Scientist: The target is a tail fiber assembly protein from Pseudomonas: MLPLPLLPWGTDMSLYCFSKSMNAFFDISLKDVYEAAGTWPADSIEVDDEVFQEYAIGIVPQGMVRSAGDDGLPAWVKAPAPSHEQLVAEVSAEKTYRMQIATAMVAPLQDAVDLGDATDAEMALLTSWKKYRVALSRLSDQPNYPTEIDWPAHPR

The starting design is a 66-residue minibinder: SERLRRLAEALIDEVEEWFERVIVTLQAMELYMNARVAYDAGYYEKAIMFARFTLIYLRRNAKPRR

How does it sit?

Colleague: Its second and third helices form the interface. Binder V37, A38, A41 and Y43 cover target L30, V33 and Y34, while binder L31 and F53 meet a hydrophobic patch around target I57. Binder R60 and N61 hydrogen-bond to the backbone from target I57 to V60. All structures and outcomes here are computed predictions, plausible but unconfirmed by measurement.

Scientist: Does R60V weaken or strengthen binding?

Colleague: It weakens predicted binding greatly. In the third helix, arginine rests against target I59 and hydrogen-bonds to the backbone of target I57. Valine keeps the packing, but its side chain cannot donate a hydrogen bond, which probably explains the loss.

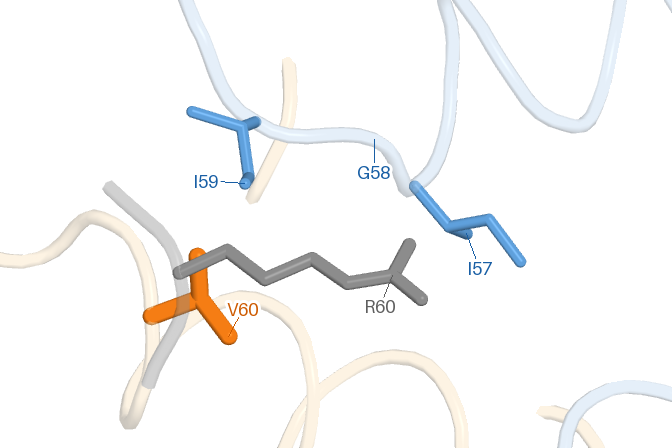
R60V beside target I57, G58 and I59, with the old side chain gray, the new one orange and target residues blue. In every panel, a dashed line is a polar contact in that particular model; some don't hold up in repeat predictions, and the text doesn't count them.

Scientist: Would R5K+K63R outcompete the working design?

Colleague: Plausibly not; they look evenly matched in the model. Both substitutions preserve positive charge, and neither position, in the first helix or the tail, touches the target consistently before or after. We keep the starting design.

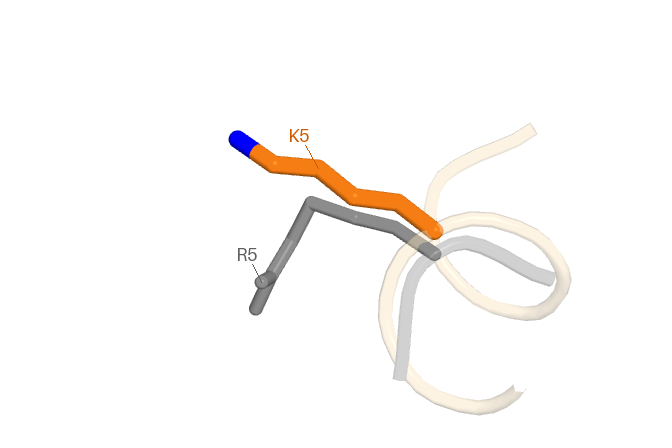
R5K, with no target residue near enough to be drawn.

Scientist: Is L26Q+E30K a stronger binder?

Colleague: Yes, it is predicted to be stronger, and it becomes the working design. The binder shifts, and its second helix finds new partners. Q26 touches target E94, where leucine had no regular contact. Position 30 trades a salt bridge with target R66 for one with target E94 and contacts target Y97, although the lysine sits near R66's like charge. Neither substitution can take the credit alone.

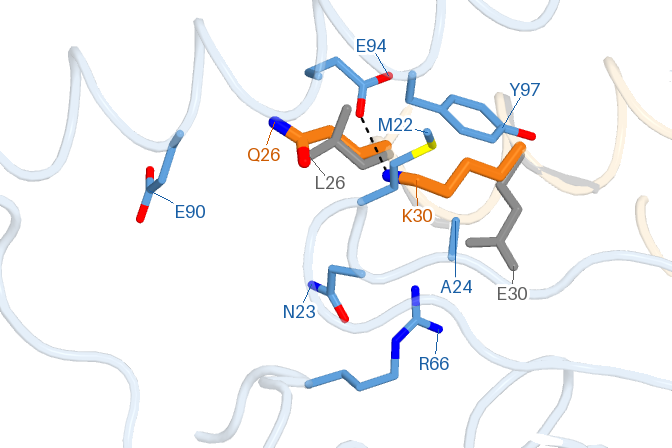
L26Q+E30K near target A24, R66, E94 and Y97, with the old binder overlaid on the new pose.

Scientist: Tell me if V37T+M49A compromises binding.

Colleague: Yes, predicted binding is compromised. Valine in the second helix touches target Y34, I101 and M105, and the more polar threonine keeps only Y34. Alanine in the third helix loses methionine's faint contact with target Y16 and D27. Reduced hydrophobic coverage may be responsible, though the bridge to target E94 also disappears.

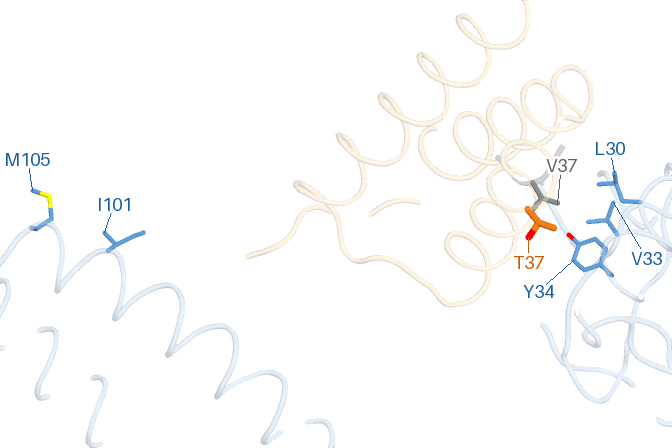
V37T among target V33, Y34, I101 and M105.

Scientist: Does Y57L weaken or strengthen binding?

Colleague: It weakens it sharply in the prediction. This third-helix tyrosine lies against target I57 and V60, and with leucine the model finds no reliable placement for the binder. Hydrophobicity alone seems insufficient, so the ring or its hydroxyl may matter.

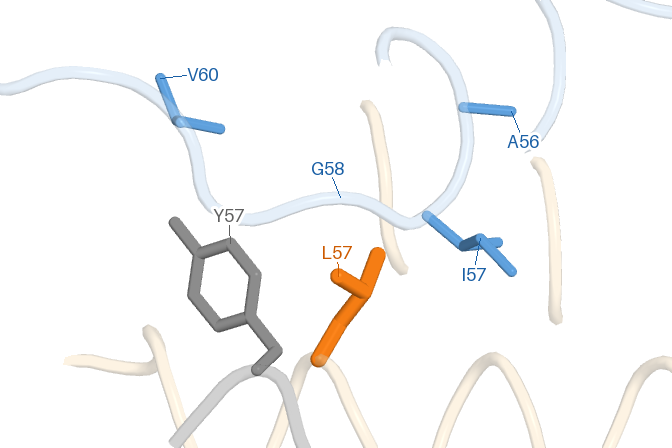
Y57L near target A56, I57, G58 and V60.

Scientist: Would F19Y+Y43I outcompete the working design?

Colleague: No, the model suggests it would lose. Loop residue Y43 covers target L30 and V33 and hydrogen-bonds to target D32, whereas isoleucine retains only L30. Position 19, in the first helix, goes from grazing target H154 to grazing target Y97. The loop's losses look the likelier cause, but the whole binder also moves.

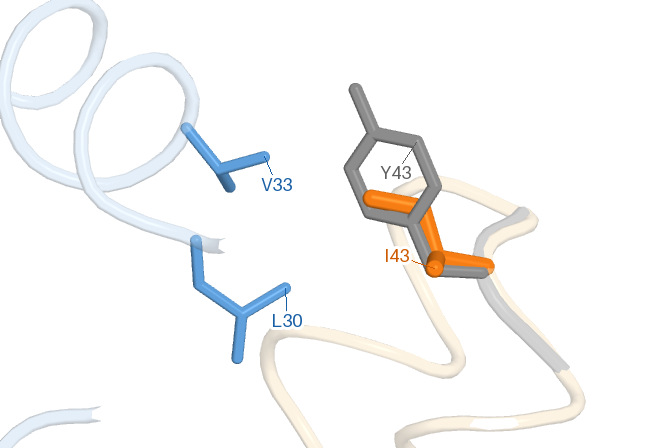
Y43I near target L30 and V33, with the old binder overlaid on the new pose.

Scientist: Is F50N a stronger binder than the working design?

Colleague: Yes, it is computed to be stronger, so we carry it forward with L26Q+E30K. In the third helix, phenylalanine presses against target Y16, D27 and F52. Asparagine instead hydrogen-bonds to Y16 and D27, polar groups that an amide probably suits better. Binder N34 also gains hydrogen bonds to the backbone of target F25 and D27, although binder K46 loses its salt bridge to D27.

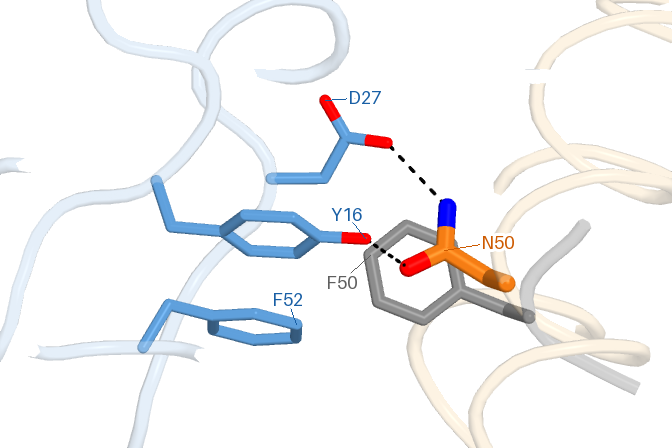
F50N beside target Y16, D27 and F52.

Scientist: Tell me if K30E+F53M compromises binding.

Colleague: No, predicted binding is intact, with no gain to carry forward. Binder K30, by now hydrogen-bonded to the backbone of target M22 and N23, gives way to a glutamate that pairs with target R66. In the third helix, methionine loses phenylalanine's contact with target Y16 but still covers target F52 and I57. A flexible hydrophobic chain seems adequate there.

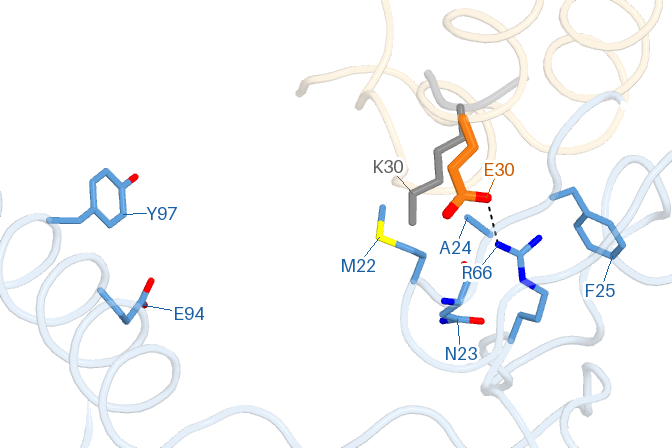
K30E near target M22, N23, A24 and R66.

Scientist: Does F53S+Y57L weaken or strengthen binding?

Colleague: It is expected to weaken it severely, and no dependable pose emerges. Both aromatic rings facing target I57 are removed, and serine is small and polar for that patch. Y57L was already very damaging alone, so serine's share is unknown.

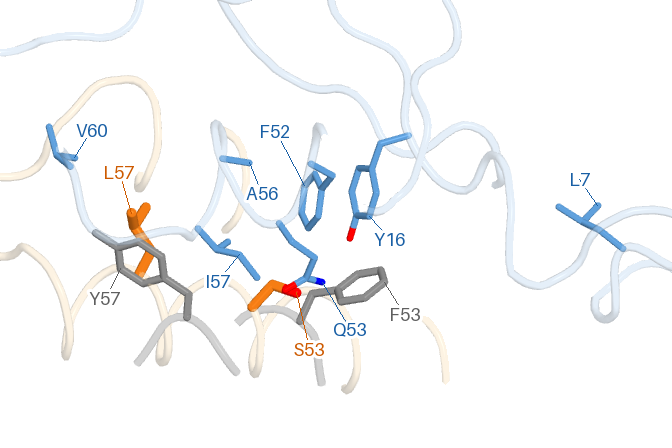
F53S+Y57L near target Y16, F52, I57 and V60.

Scientist: Would N34H+Y43N outcompete the working design?

Colleague: No, it would plausibly lose by a wide margin, with no settled pose in the model. Histidine may not reproduce the hydrogen bonds from second-helix N34 to the backbone of target F25 and D27. Asparagine at 43 offers little to cover target L30 and V33. Either could be responsible.

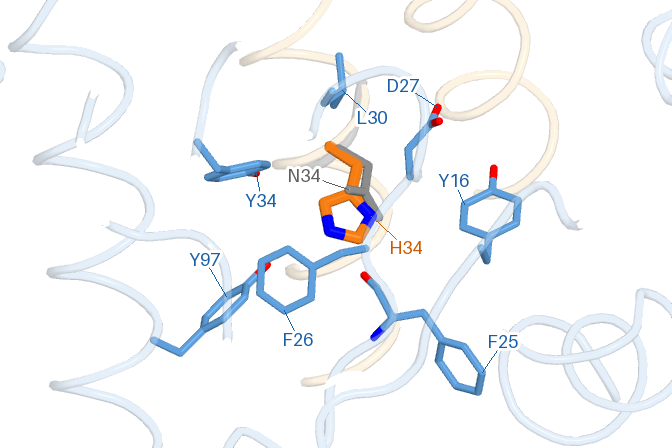
N34H near target F25, F26 and D27, with the variant overlaid on the earlier pose.

Scientist: Is M49F+R60L a stronger binder?

Colleague: No, it is predicted to be much weaker. The binder shifts, and phenylalanine loses methionine's contact with target Y16. Leucine only brushes target F25, F52, A56 and I57, without arginine's backbone hydrogen bond. That echoes R60V, though position 49 may contribute.

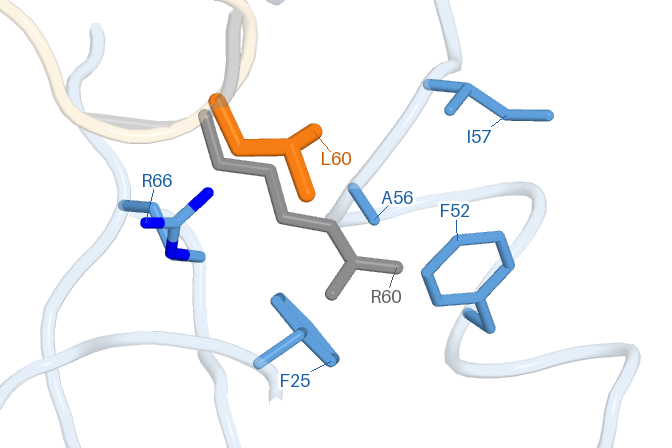
R60L near target F25, F52, A56 and I57, with the old binder overlaid on the new pose.

Scientist: Tell me if K30E alone compromises binding.

Colleague: No, modelled binding holds level, and the working design keeps lysine. Glutamate gives up the backbone bonds to target M22 and N23, but bonds to the backbone of target F25 and forms a salt bridge with target R66. Binder Q27 meanwhile loses its hydrogen bond to that arginine. These exchanges apparently cancel.

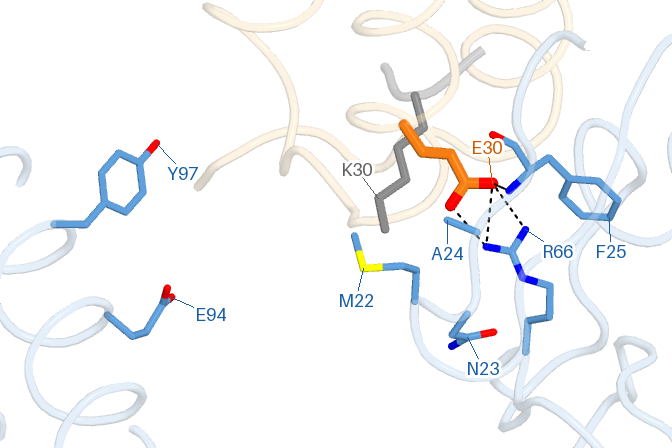
K30E beside target M22, N23, F25 and R66.

Scientist: Does Y43M+Y57L weaken or strengthen binding?

Colleague: It weakens computed binding greatly. Methionine keeps target L30 but loses target V33 and the hydrogen bond to target D32. Leucine still touches target I57, yet the binder moves and its L31 loses that same residue. With Y57L present, methionine's own cost is unclear.

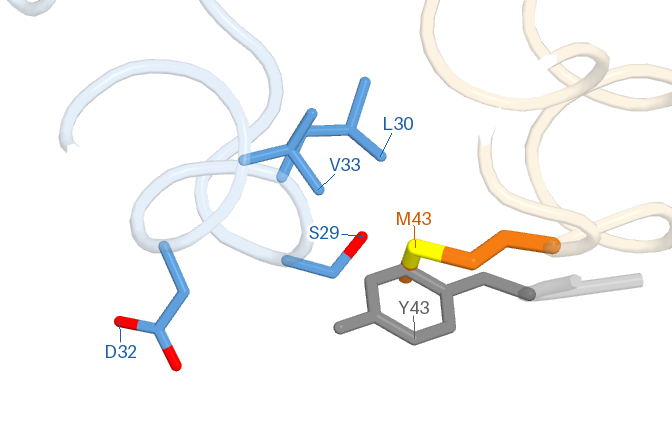
Y43M near target S29, L30, D32 and V33.

Scientist: Would R36E+I56V outcompete the working design?

Colleague: Plausibly not; the predictions are about even, so neither is kept. Position 36, in the second helix, has no lasting target contact with either charge. In the third helix, valine preserves isoleucine's contact with target I57 and adds target L4, with no evident benefit.

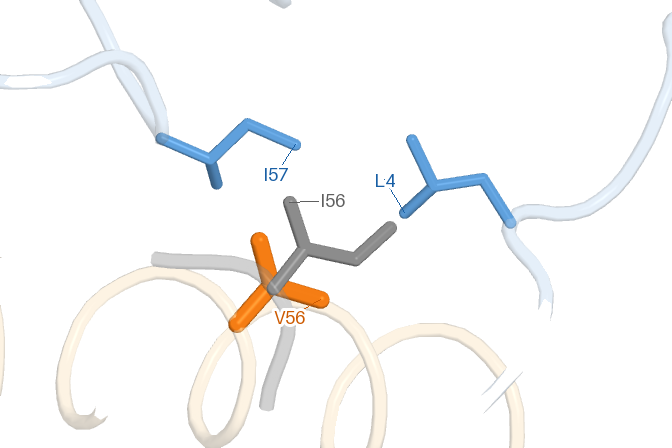
I56V beside target L4 and I57.

Scientist: Is N34Y+M49L a stronger binder?

Colleague: No, it is far weaker in the model, which cannot place it with confidence. A bulky tyrosine may not fit where asparagine meets the target backbone at F25 and D27. Leucine also replaces the methionine against target Y16, so the cause is not isolated.

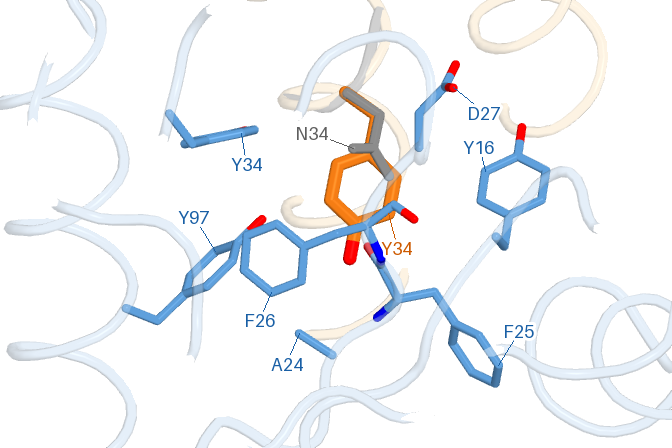
N34Y near target Y16, F25 and D27, with the variant overlaid on the earlier pose.

Scientist: Tell me if L31V+N34K compromises binding.

Colleague: Yes, predicted binding suffers heavily, and the pose becomes uncertain. Valine shortens the second-helix side chain that reaches target F52 and I57. Lysine cannot both donate and accept hydrogen bonds as asparagine does. Another costly replacement of binder N34 suggests its amide matters, though each came with a second substitution.

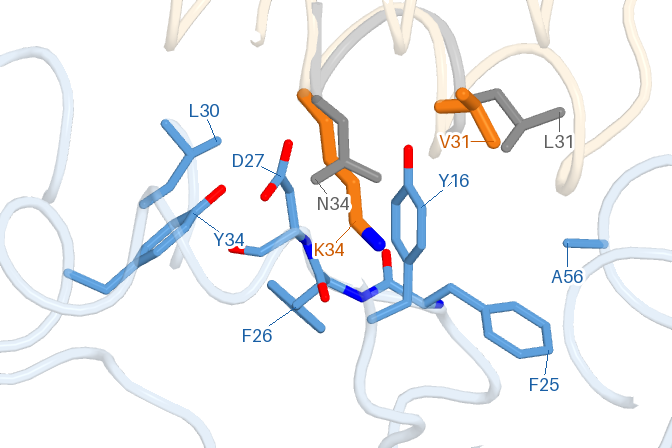
L31V+N34K near target F25, D27 and A56, with the variant overlaid on the earlier pose.

Scientist: Does Q27W+F53W weaken or strengthen binding?

Colleague: It is predicted to weaken it greatly, leaving no convincing pose. Second-helix Q27 hydrogen-bonds to target R66 and the backbone of target A56, while binder F53 nestles among target Y16, F52 and I57. Tryptophan could disrupt the former's bonds or crowd the latter's site.

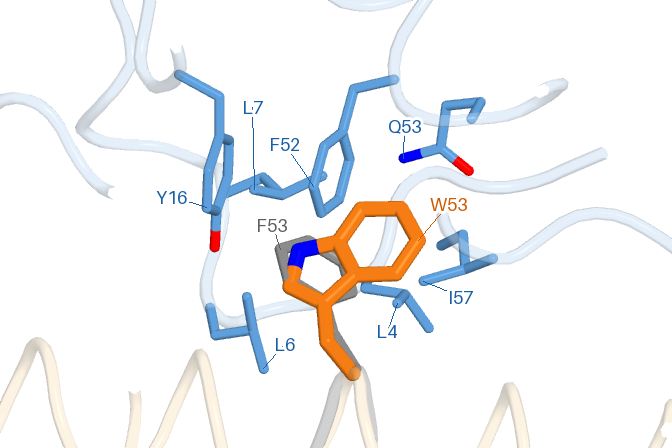
F53W near target Y16, F52 and I57, with the variant overlaid on the earlier pose.

Scientist: Would K30S outcompete the working design?

Colleague: Plausibly not; they are modelled as equals, and lysine stays. Serine only skims target A24 and F25, but binder Q26 takes over the backbone bonds to target M22 and N23. Position 30 therefore seems to need no particular charge in this design.

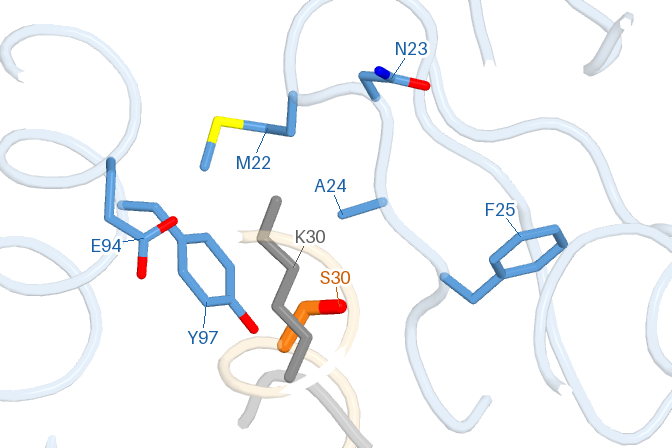
K30S near target M22, N23, A24 and F25.

Scientist: Is E16K a stronger binder?

Colleague: No, it is expected to be much weaker, with no trustworthy pose. This first-helix glutamate has no persistent target contact in the working design, so the contacts don't explain the result. It did pair with target R156 in an earlier pose, making charge repulsion a tentative possibility.

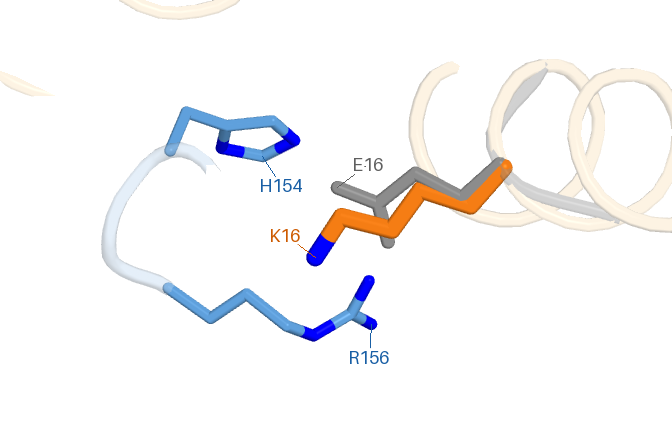
E16K near target H154 and R156, with the variant overlaid on the earlier pose.

Scientist: Which design is best overall?

Colleague: L26Q+E30K+F50N, which has a confidently modelled interface and is predicted to bind far better than the start: SERLRRLAEALIDEVEEWFERVIVTQQAMKLYMNARVAYDAGYYEKAIMNARFTLIYLRRNAKPRR

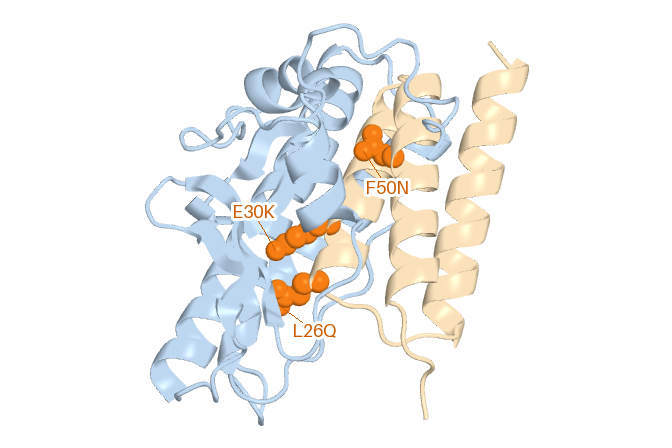
The whole final complex, with the target pale blue, the binder pale orange and side chains that differ from the start as orange spheres.

Scientist: What does this target want from a binder?

Colleague: The predictions favor hydrophobic coverage of two patches, with compact polar side chains between them. Binder L31, F53, I56 and Y57 cover the patch around target F52 and I57, and binder V37, A38, A41 and Y43 cover target L30, V33 and Y34. Between them, asparagine at binder 50 suits target Y16 and D27, and asparagine at 34 appears to suit the target backbone. Binder Q27, R60 and N61 add further backbone hydrogen bonds.

Binder position 30 accepts lysine, glutamate or serine, and methionine at 53 and valine at 56 appear tolerable. The predictions argue against leucine at 57, an aliphatic replacement for R60, and lysine at 16. Less certainly, since those substitutions came in pairs, they argue against replacing binder N34 or Y43, making V37 polar, or putting tryptophan at 27 and 53.